Designing a nanobody against an Actinomycetes DUF7674 family protein

The target, a DUF7674 family protein from Actinomycetes: MKNETEQFVTNLVQEFPSLRPILAESLEDNFGEMLPHLVMSDIVRWLANRSLQDRGLAGAILSWLESAYGEGSNEVQELIVVSGVEMIPDPGDPGSYLRDLLGPQLRATDPWRGTSKCEDE

The starting nanobody binder, numbered sequentially along its chain: QVQLQESGGGLVQPGGSLRLSCAASGSSLLIILMGWYRQAPGKQRELVAAITYLGKTKYADSVKGRFTISRDNAKNTVYLQMNSLKPEDTAVYYCTARYLGGEDDYWGQGTQVTVSS

Computed backbone of the complex, before any changes:
Amino acid sequence: MKNETEQFVTNLVQEFPSLRPILAESLEDNFGEMLPHLVMSDIVRWLANRSLQDRGLAGAILSWLESAYGEGSNEVQELIVVSGVEMIPDPGDPGSYLRDLLGPQLRATDPWRGTSKCEDE
Amino acid sequence: QVQLQESGGGLVQPGGSLRLSCAASGSSLLIILMGWYRQAPGKQRELVAAITYLGKTKYADSVKGRFTISRDNAKNTVYLQMNSLKPEDTAVYYCTARYLGGEDDYWGQGTQVTVSS
């Protein structure tokens, strides 16, 4: 029986087949064990390394996570925030464009929200 | 009901050290950010240091290299190690916590730090 966060990661990867290799590698590296927080953080690192021409996929995934956050249990919300949003690169680092793709609920969970804004001049 | 309990303030000579502690209780929700603010008489409250659940930190420029923030997630407790204290560090220090899903941050009642010249 999968726990709720394992089922969530399964559903995410089913919705976005481009993520299947990330889950497969994680399962292989961990002897078939699903580690939801590890898979989620790997997905964010993978998105952070994509070219700007791939923003559509990143936007779609972050939009899906936004909806899932609003409907999710506490454990699913914690997974998305700790291993998703907090893993997004800081402003100025490669991949920080993901911050601009967050919906309002996920943007509100960014632990640094409300600090100085940036304008990346 | 959420409560933040600060401790560790006091009077210290310039160049001395203090360690502040703050334990959060009253909720099992994840605390996504913990931190310390300070306010000296006649001045605006300012961020001193903050730390995320995964341990990312930010510091005010005036304390970098002298202060170290840390947290123990199992105890919902944040610490501020303050070294090389200066008279300008004199202030009331407030602990803060931001809970997942909360609209407002919680604040402690504050602890006084006084660095005598």

All structures and binding effects here are computed, and none was measured experimentally.

Does changing the binder's isoleucine 32 to proline weaken or strengthen the predicted association with the target? It weakens it greatly, and no reliable complex emerges. Ile32, in CDR1, rests against the target's Thr109 and Pro111. Proline is shorter and restricts the backbone, which this arrangement may not accommodate.

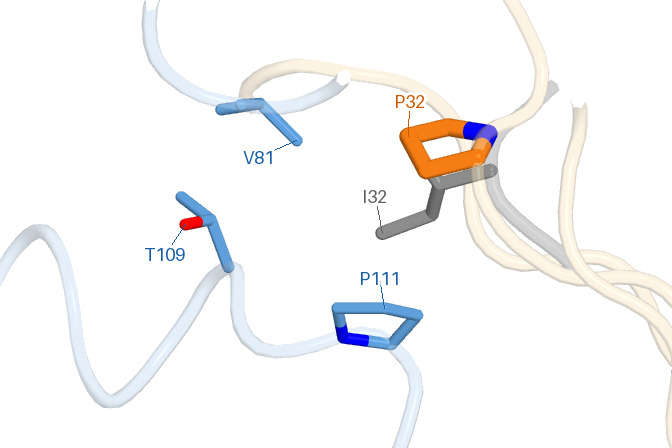
Isoleucine 32 to proline near target Val81, Thr109 and Pro111, with old side chains gray, new ones orange and target residues blue. Throughout, dashed lines are the polar contacts of just the one model drawn; the text follows the consensus of the predictions, so the two can differ.

What do threonine 52 to histidine and leucine 54 to proline together do to predicted affinity? They lower it sharply, leaving the pose uncertain. In CDR2, Thr52 hydrogen-bonds to the target's Glu86, while Leu54 covers target Val82 and engages Glu86 through its backbone. Histidine may crowd the site and proline lacks a backbone NH, so either could be responsible.

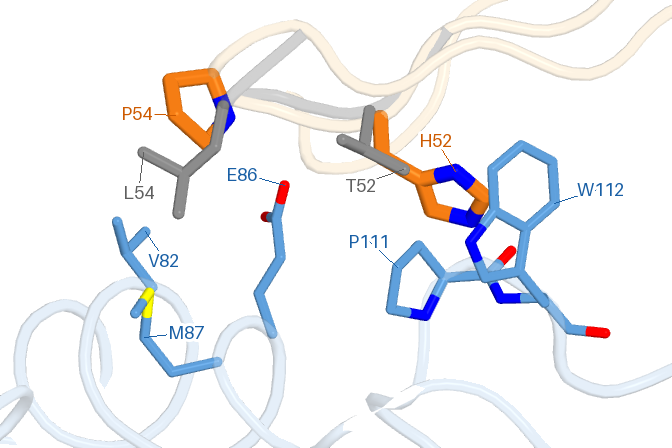
Threonine 52 to histidine and leucine 54 to proline, overlaid on the earlier pose near target Val82, Glu86 and Pro111.

Is the binder expected to stick better with lysine 58 changed to glutamate? No, predicted binding stays roughly where it was. This CDR2 position keeps its contact with the target's Trp112 and adds a salt bridge to target Lys117. That exposed charge pair seems to offer little, and the starting design remains the running best.

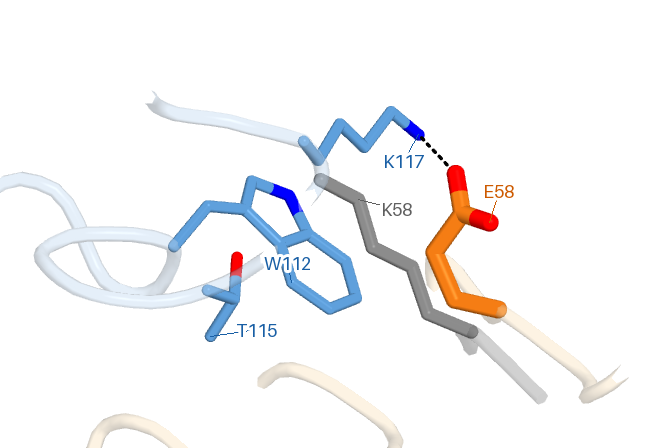
Lysine 58 to glutamate near target Trp112, Thr115 and Lys117.

Does the isoleucine 32 to tryptophan variant bind more weakly or more strongly in the model? Far more weakly, with no dependable placement on the target. The large indole probably cannot fit where isoleucine meets the target's Thr109 and Pro111.

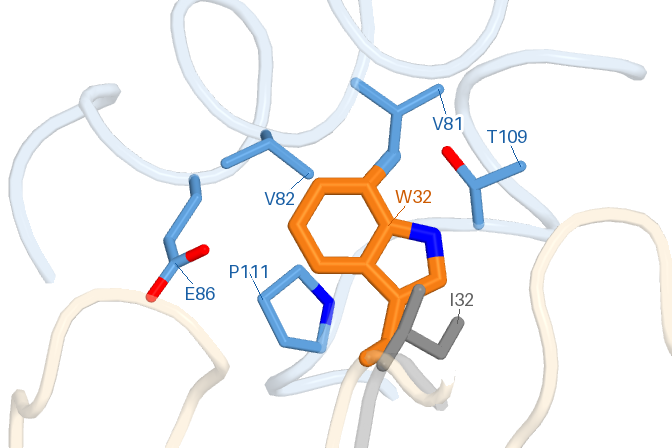
Isoleucine 32 to tryptophan near target Val81, Thr109 and Pro111.

What happens to computed affinity with alanine 50 to aspartate and leucine 54 to phenylalanine? It falls steeply, and the docking becomes uncertain. Ala50, in CDR2, lies against the target's Trp112, where a partly buried charge could be costly. Phenylalanine may also be too bulky for leucine's place beside target Val82 and Glu86; the effects cannot be separated.

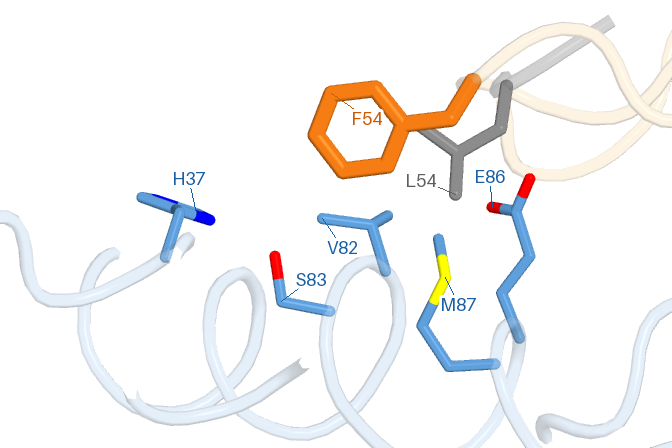
Leucine 54 to phenylalanine near target Val82, Glu86 and Met87.

Does leucine 30 to asparagine improve predicted binding? No, it makes it much worse, and the model finds no convincing pose. Leu30, in CDR1, leans on the target's helical Glu78 and Val82. Asparagine is similar in size but polar, suggesting that this patch needs a hydrophobic partner.

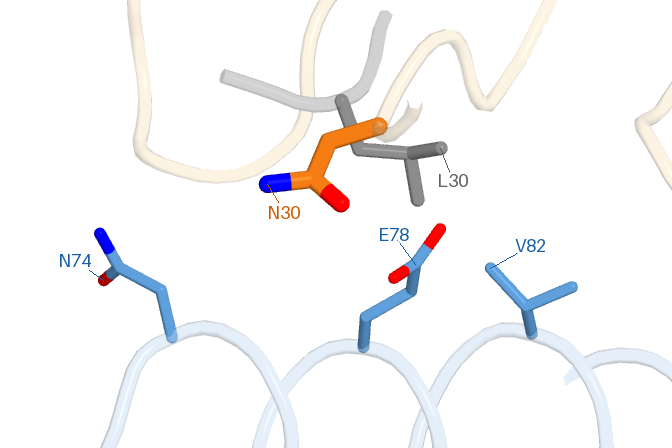
Leucine 30 to asparagine near target Asn74, Glu78 and Val82.

Do threonine 52 to arginine and lysine 58 to tyrosine weaken or strengthen the modelled association? They weaken it severely, and the pose is no longer trustworthy. Arginine could in principle pair with the target's Glu86, but Thr52 also nestles against target Pro111 and Trp112, probably leaving little room. Tyrosine, replacing a lysine that touches the same tryptophan, may share the blame.

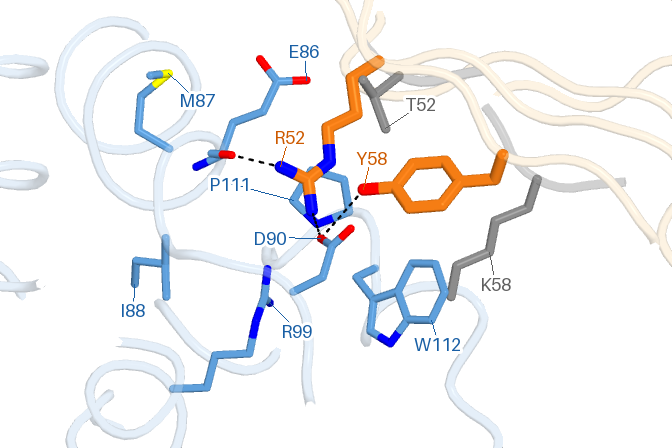
Threonine 52 to arginine and lysine 58 to tyrosine near target Glu86, Pro111 and Trp112.

What does glycine 55 to histidine do to predicted affinity? It leaves it about unchanged, and the substitution is not kept. Both residues only graze the target's Glu86, so this CDR2 position appears to have spare room but little to grip.

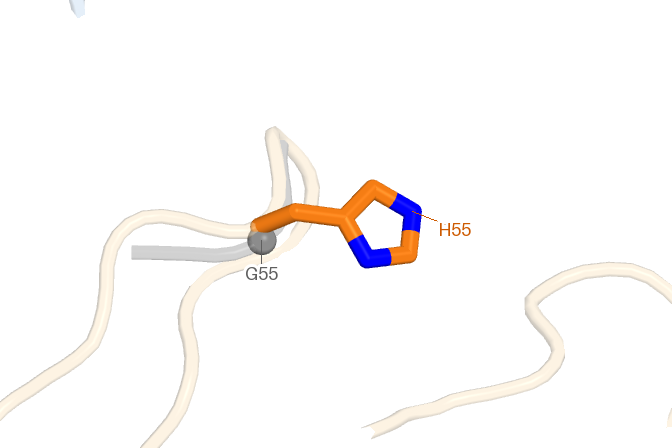
Glycine 55 to histidine, with no target residue close enough to be drawn.

Would isoleucine 32 to glutamate make the binder hold on better in the prediction? No, it does far worse, without a credible complex. A carboxylate replaces the hydrocarbon touching the target's Thr109 and Pro111, and neither offers a compensating charge. The cost of shedding its water is a plausible explanation.

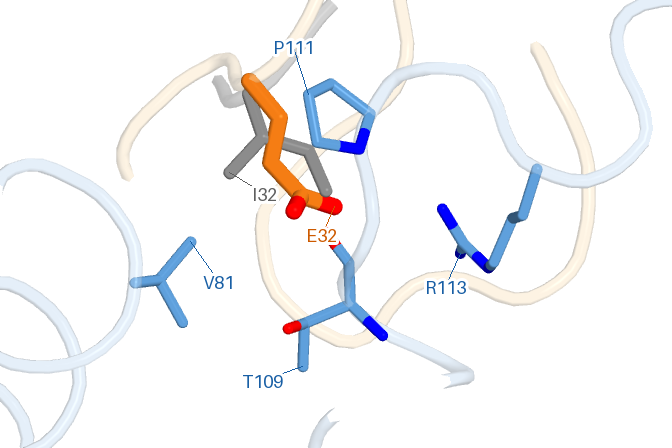
Isoleucine 32 to glutamate near target Thr109, Pro111 and Arg113.

Does lysine 58 to asparagine weaken or strengthen the computed association? It strengthens it greatly, and this variant becomes the running best. Where lysine simply lay against the target's Trp112, asparagine touches both Trp112 and Pro111 and hydrogen-bonds to the tryptophan and the proline's backbone. Its short amide seems well matched to this loop, offering bonds that neither lysine nor glutamate made.

The pose also shifts. The binder's Leu33, Ala50 and Thr52 leave target Trp112, while Ile32 reaches target Val81, Leu33 reaches Arg113 and Ala50 reaches Pro111.

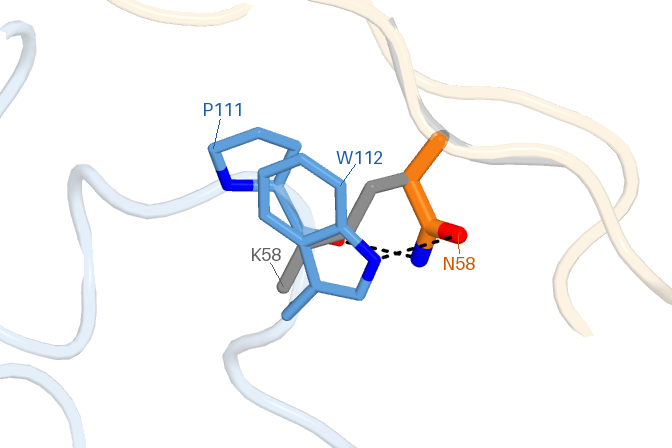
Lysine 58 to asparagine near target Pro111 and Trp112, with the earlier binder overlaid on the variant's pose.

What do threonine 52 to serine and glycine 102 to glutamate do to predicted affinity? They raise it, and both join Asn58 in the running best. Serine keeps the hydrogen bond to the target's Glu86 and the contact with Pro111, and the binder's Tyr53 gains a backbone hydrogen bond to Glu86. Losing a methyl group may let CDR2 settle closer. Position 102, in CDR3, has no lasting target contact before or after, but its contribution cannot be excluded.

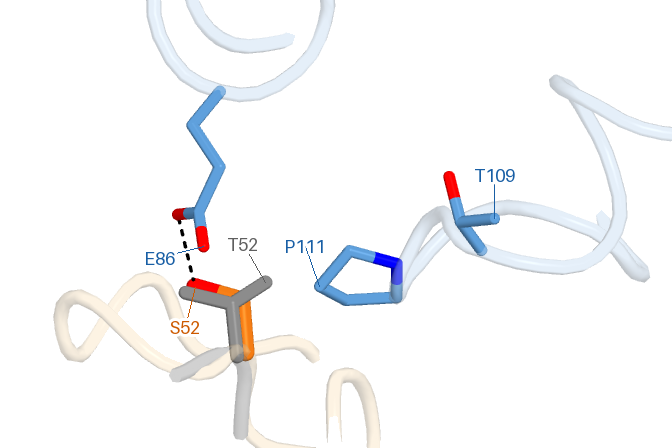
Threonine 52 to serine near target Glu86, Thr109 and Pro111.

Is binding predicted to improve with isoleucine 31 to valine and serine 52 to threonine? No, it becomes much worse. Threonine still bonds to the target's Glu86, but the backbone bond from binder Tyr53 disappears, as does the contact between binder Leu33 and target Asp110. This fits a preference for serine, although position 31, which stays off the target, could affect the shape of CDR1.

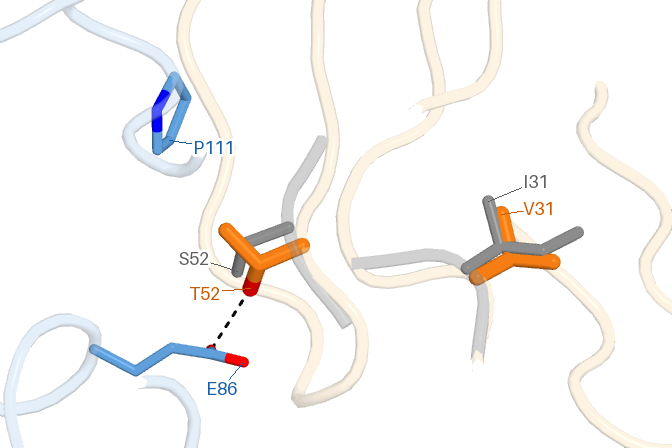
Serine 52 to threonine and isoleucine 31 to valine, shown with target Glu86 and Pro111.

Do leucine 54 to tyrosine and asparagine 58 to lysine loosen or tighten the modelled association? They loosen it drastically, leaving no reliable pose. Restoring lysine presumably gives up asparagine's hydrogen bonds to the target's Pro111 and Trp112. Tyrosine may also crowd target Val82 and Glu86, though it is not tested alone.

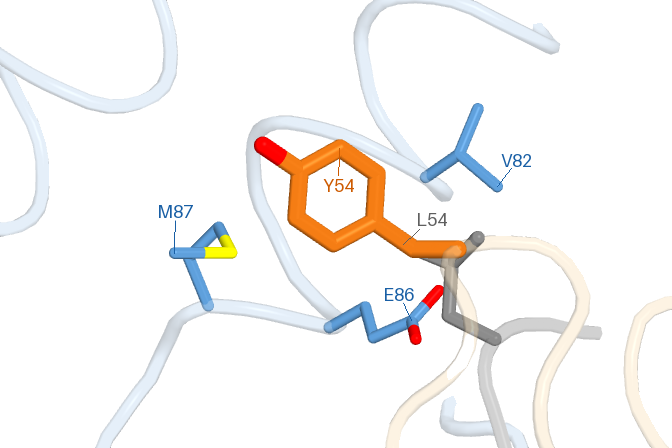
Leucine 54 to tyrosine near target Val82, Glu86 and Met87.

How does computed affinity respond to leucine 33 to valine and leucine 100 to proline? It drops sharply, and the binder's placement becomes doubtful. Leu33, in CDR1, reaches the target's Asp110, Pro111 and Arg113, while Leu100, in CDR3, spans target Tyr69, Asn74, Gln77 and Glu78. Both replacements have less reach, and proline also constrains the loop, so either could undo the fit.

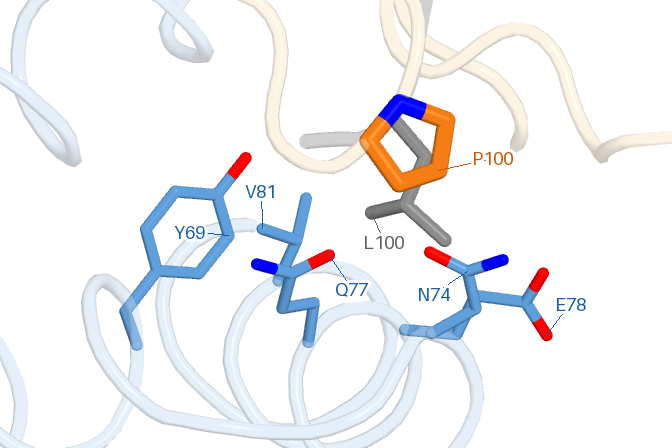
Leucine 100 to proline near target Tyr69, Asn74, Gln77 and Glu78.

Does isoleucine 32 to proline, now made in the running best, help the binder stick in the model? Yes, it improves predicted binding and is carried forward. Proline keeps isoleucine's contacts with the target's Val81 and Thr109, and binder Arg98 gains one with target Ala108. The same substitution was very damaging in the starting design, where position 32 faced target Thr109 and Pro111. The shifted pose may now suit a compact ring that stiffens CDR1.

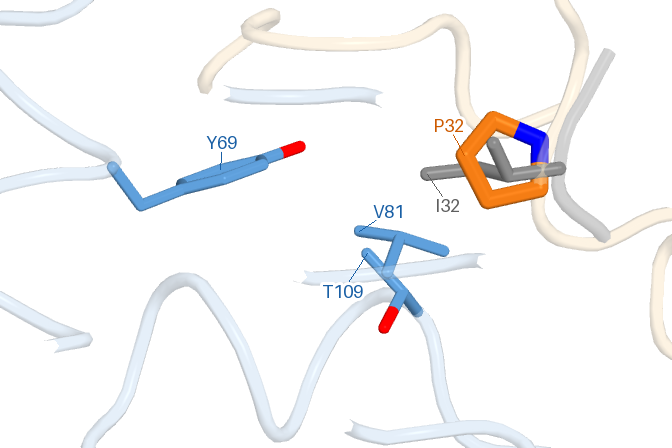
Isoleucine 32 to proline near target Tyr69, Val81 and Thr109.

Do proline 32 to histidine and serine 52 to arginine weaken or strengthen the predicted association? They weaken it greatly, and no convincing complex forms. Both put larger side chains into apparently snug sites, one by the target's Val81 and Thr109, the other by its Glu86 and Pro111. Crowding at either is plausible.

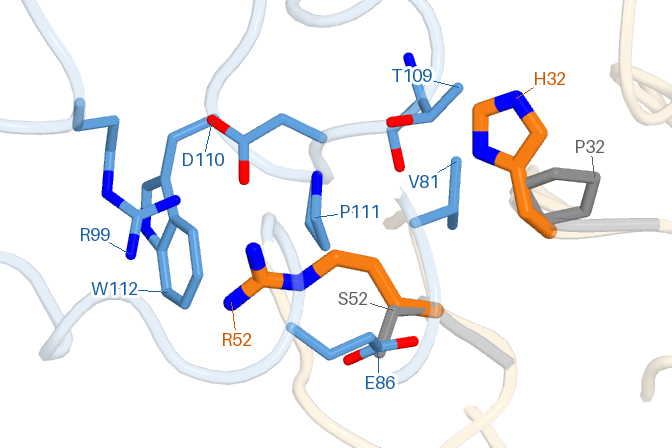
Proline 32 to histidine and serine 52 to arginine, overlaid on the earlier pose near target Val81, Glu86, Thr109 and Pro111.

What do leucine 30 to phenylalanine and glycine 101 to tyrosine do to modelled affinity? They lower it greatly. Phenylalanine spreads from the target's Glu78 onto Gln77, Val81 and Val82, while tyrosine, in CDR3, trades glycine's backbone hydrogen bond to target Tyr69 for contact with Pro104 and Gln105. The pose moves, and binder Asn58 loses its hydrogen bond to target Trp112. The added surface apparently fails to repay the lost bonds.

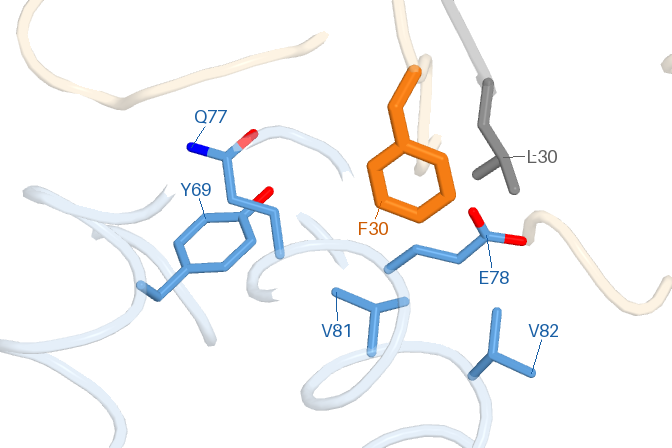
Leucine 30 to phenylalanine near target Gln77, Glu78, Val81 and Val82.

Is leucine 33 to tyrosine expected to improve binding? No, the prediction is much worse. Leucine fits against the target's Thr109, Asp110, Pro111 and Arg113, whereas tyrosine retains only Pro111 and Arg113. The flat ring probably follows this surface less well than a branched side chain.

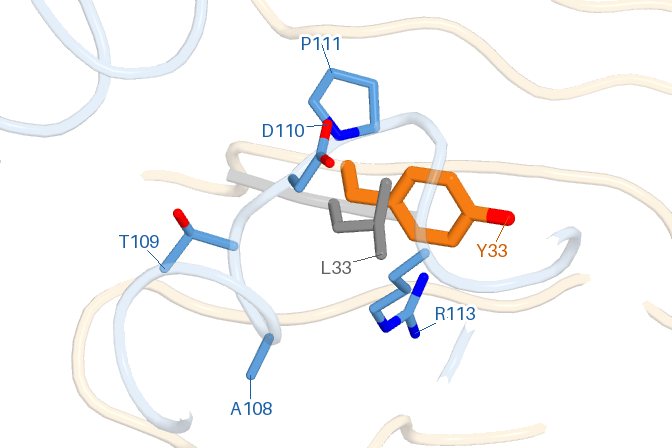
Leucine 33 to tyrosine near target Thr109, Asp110, Pro111 and Arg113.

The best design overall carries Pro32, Ser52, Asn58 and Glu102. It is predicted to bind far better than the start, with a confidently modelled interface.

Its sequence is: QVQLQESGGGLVQPGGSLRLSCAASGSSLLIPLMGWYRQAPGKQRELVAAISYLGKTNYADSVKGRFTISRDNAKNTVYLQMNSLKPEDTAVYYCTARYLGEEDDYWGQGTQVTVSS

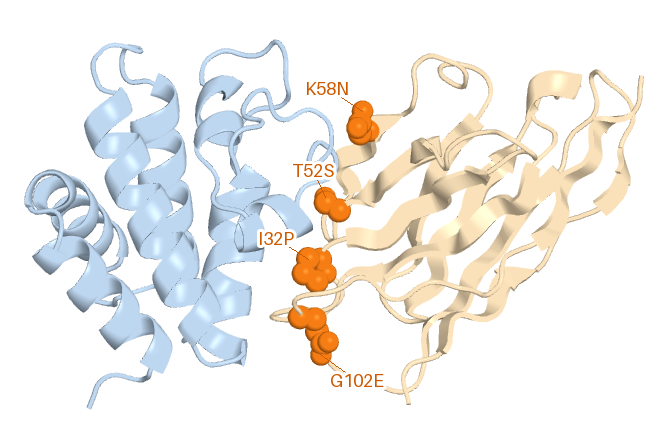
The final complex, with the target pale blue, the binder pale orange and side chains that differ from the start as orange spheres.

For this target, the predictions favor compact side chains and well-placed hydrogen bonds. The clearest preference is for asparagine at binder position 58, bonding to the target's Pro111 and Trp112. A small hydroxyl at binder position 52, apparently best as serine, meets target Glu86 alongside the backbones of binder Tyr53 and Leu54. Proline is favored at 32, against target Val81 and Thr109, but only in the later design.

The favored binder keeps leucines at 30, 54 and 100 against the target's helices and at 33 against the stretch around Pro111. It also keeps a small Ala50 and the Gly101 whose backbone bonds to target Tyr69. Salt bridges from binder Lys56 to target Asp90 and from binder Asp105 to target Arg113 complete the modelled interface, though neither is tested.

The predictions argue against asparagine at binder position 30, bulk or charge at 32, and tyrosine at 33. Large residues at 52 and aromatics or proline at 54 also look unfavorable, with less certainty because they appear only in paired substitutions.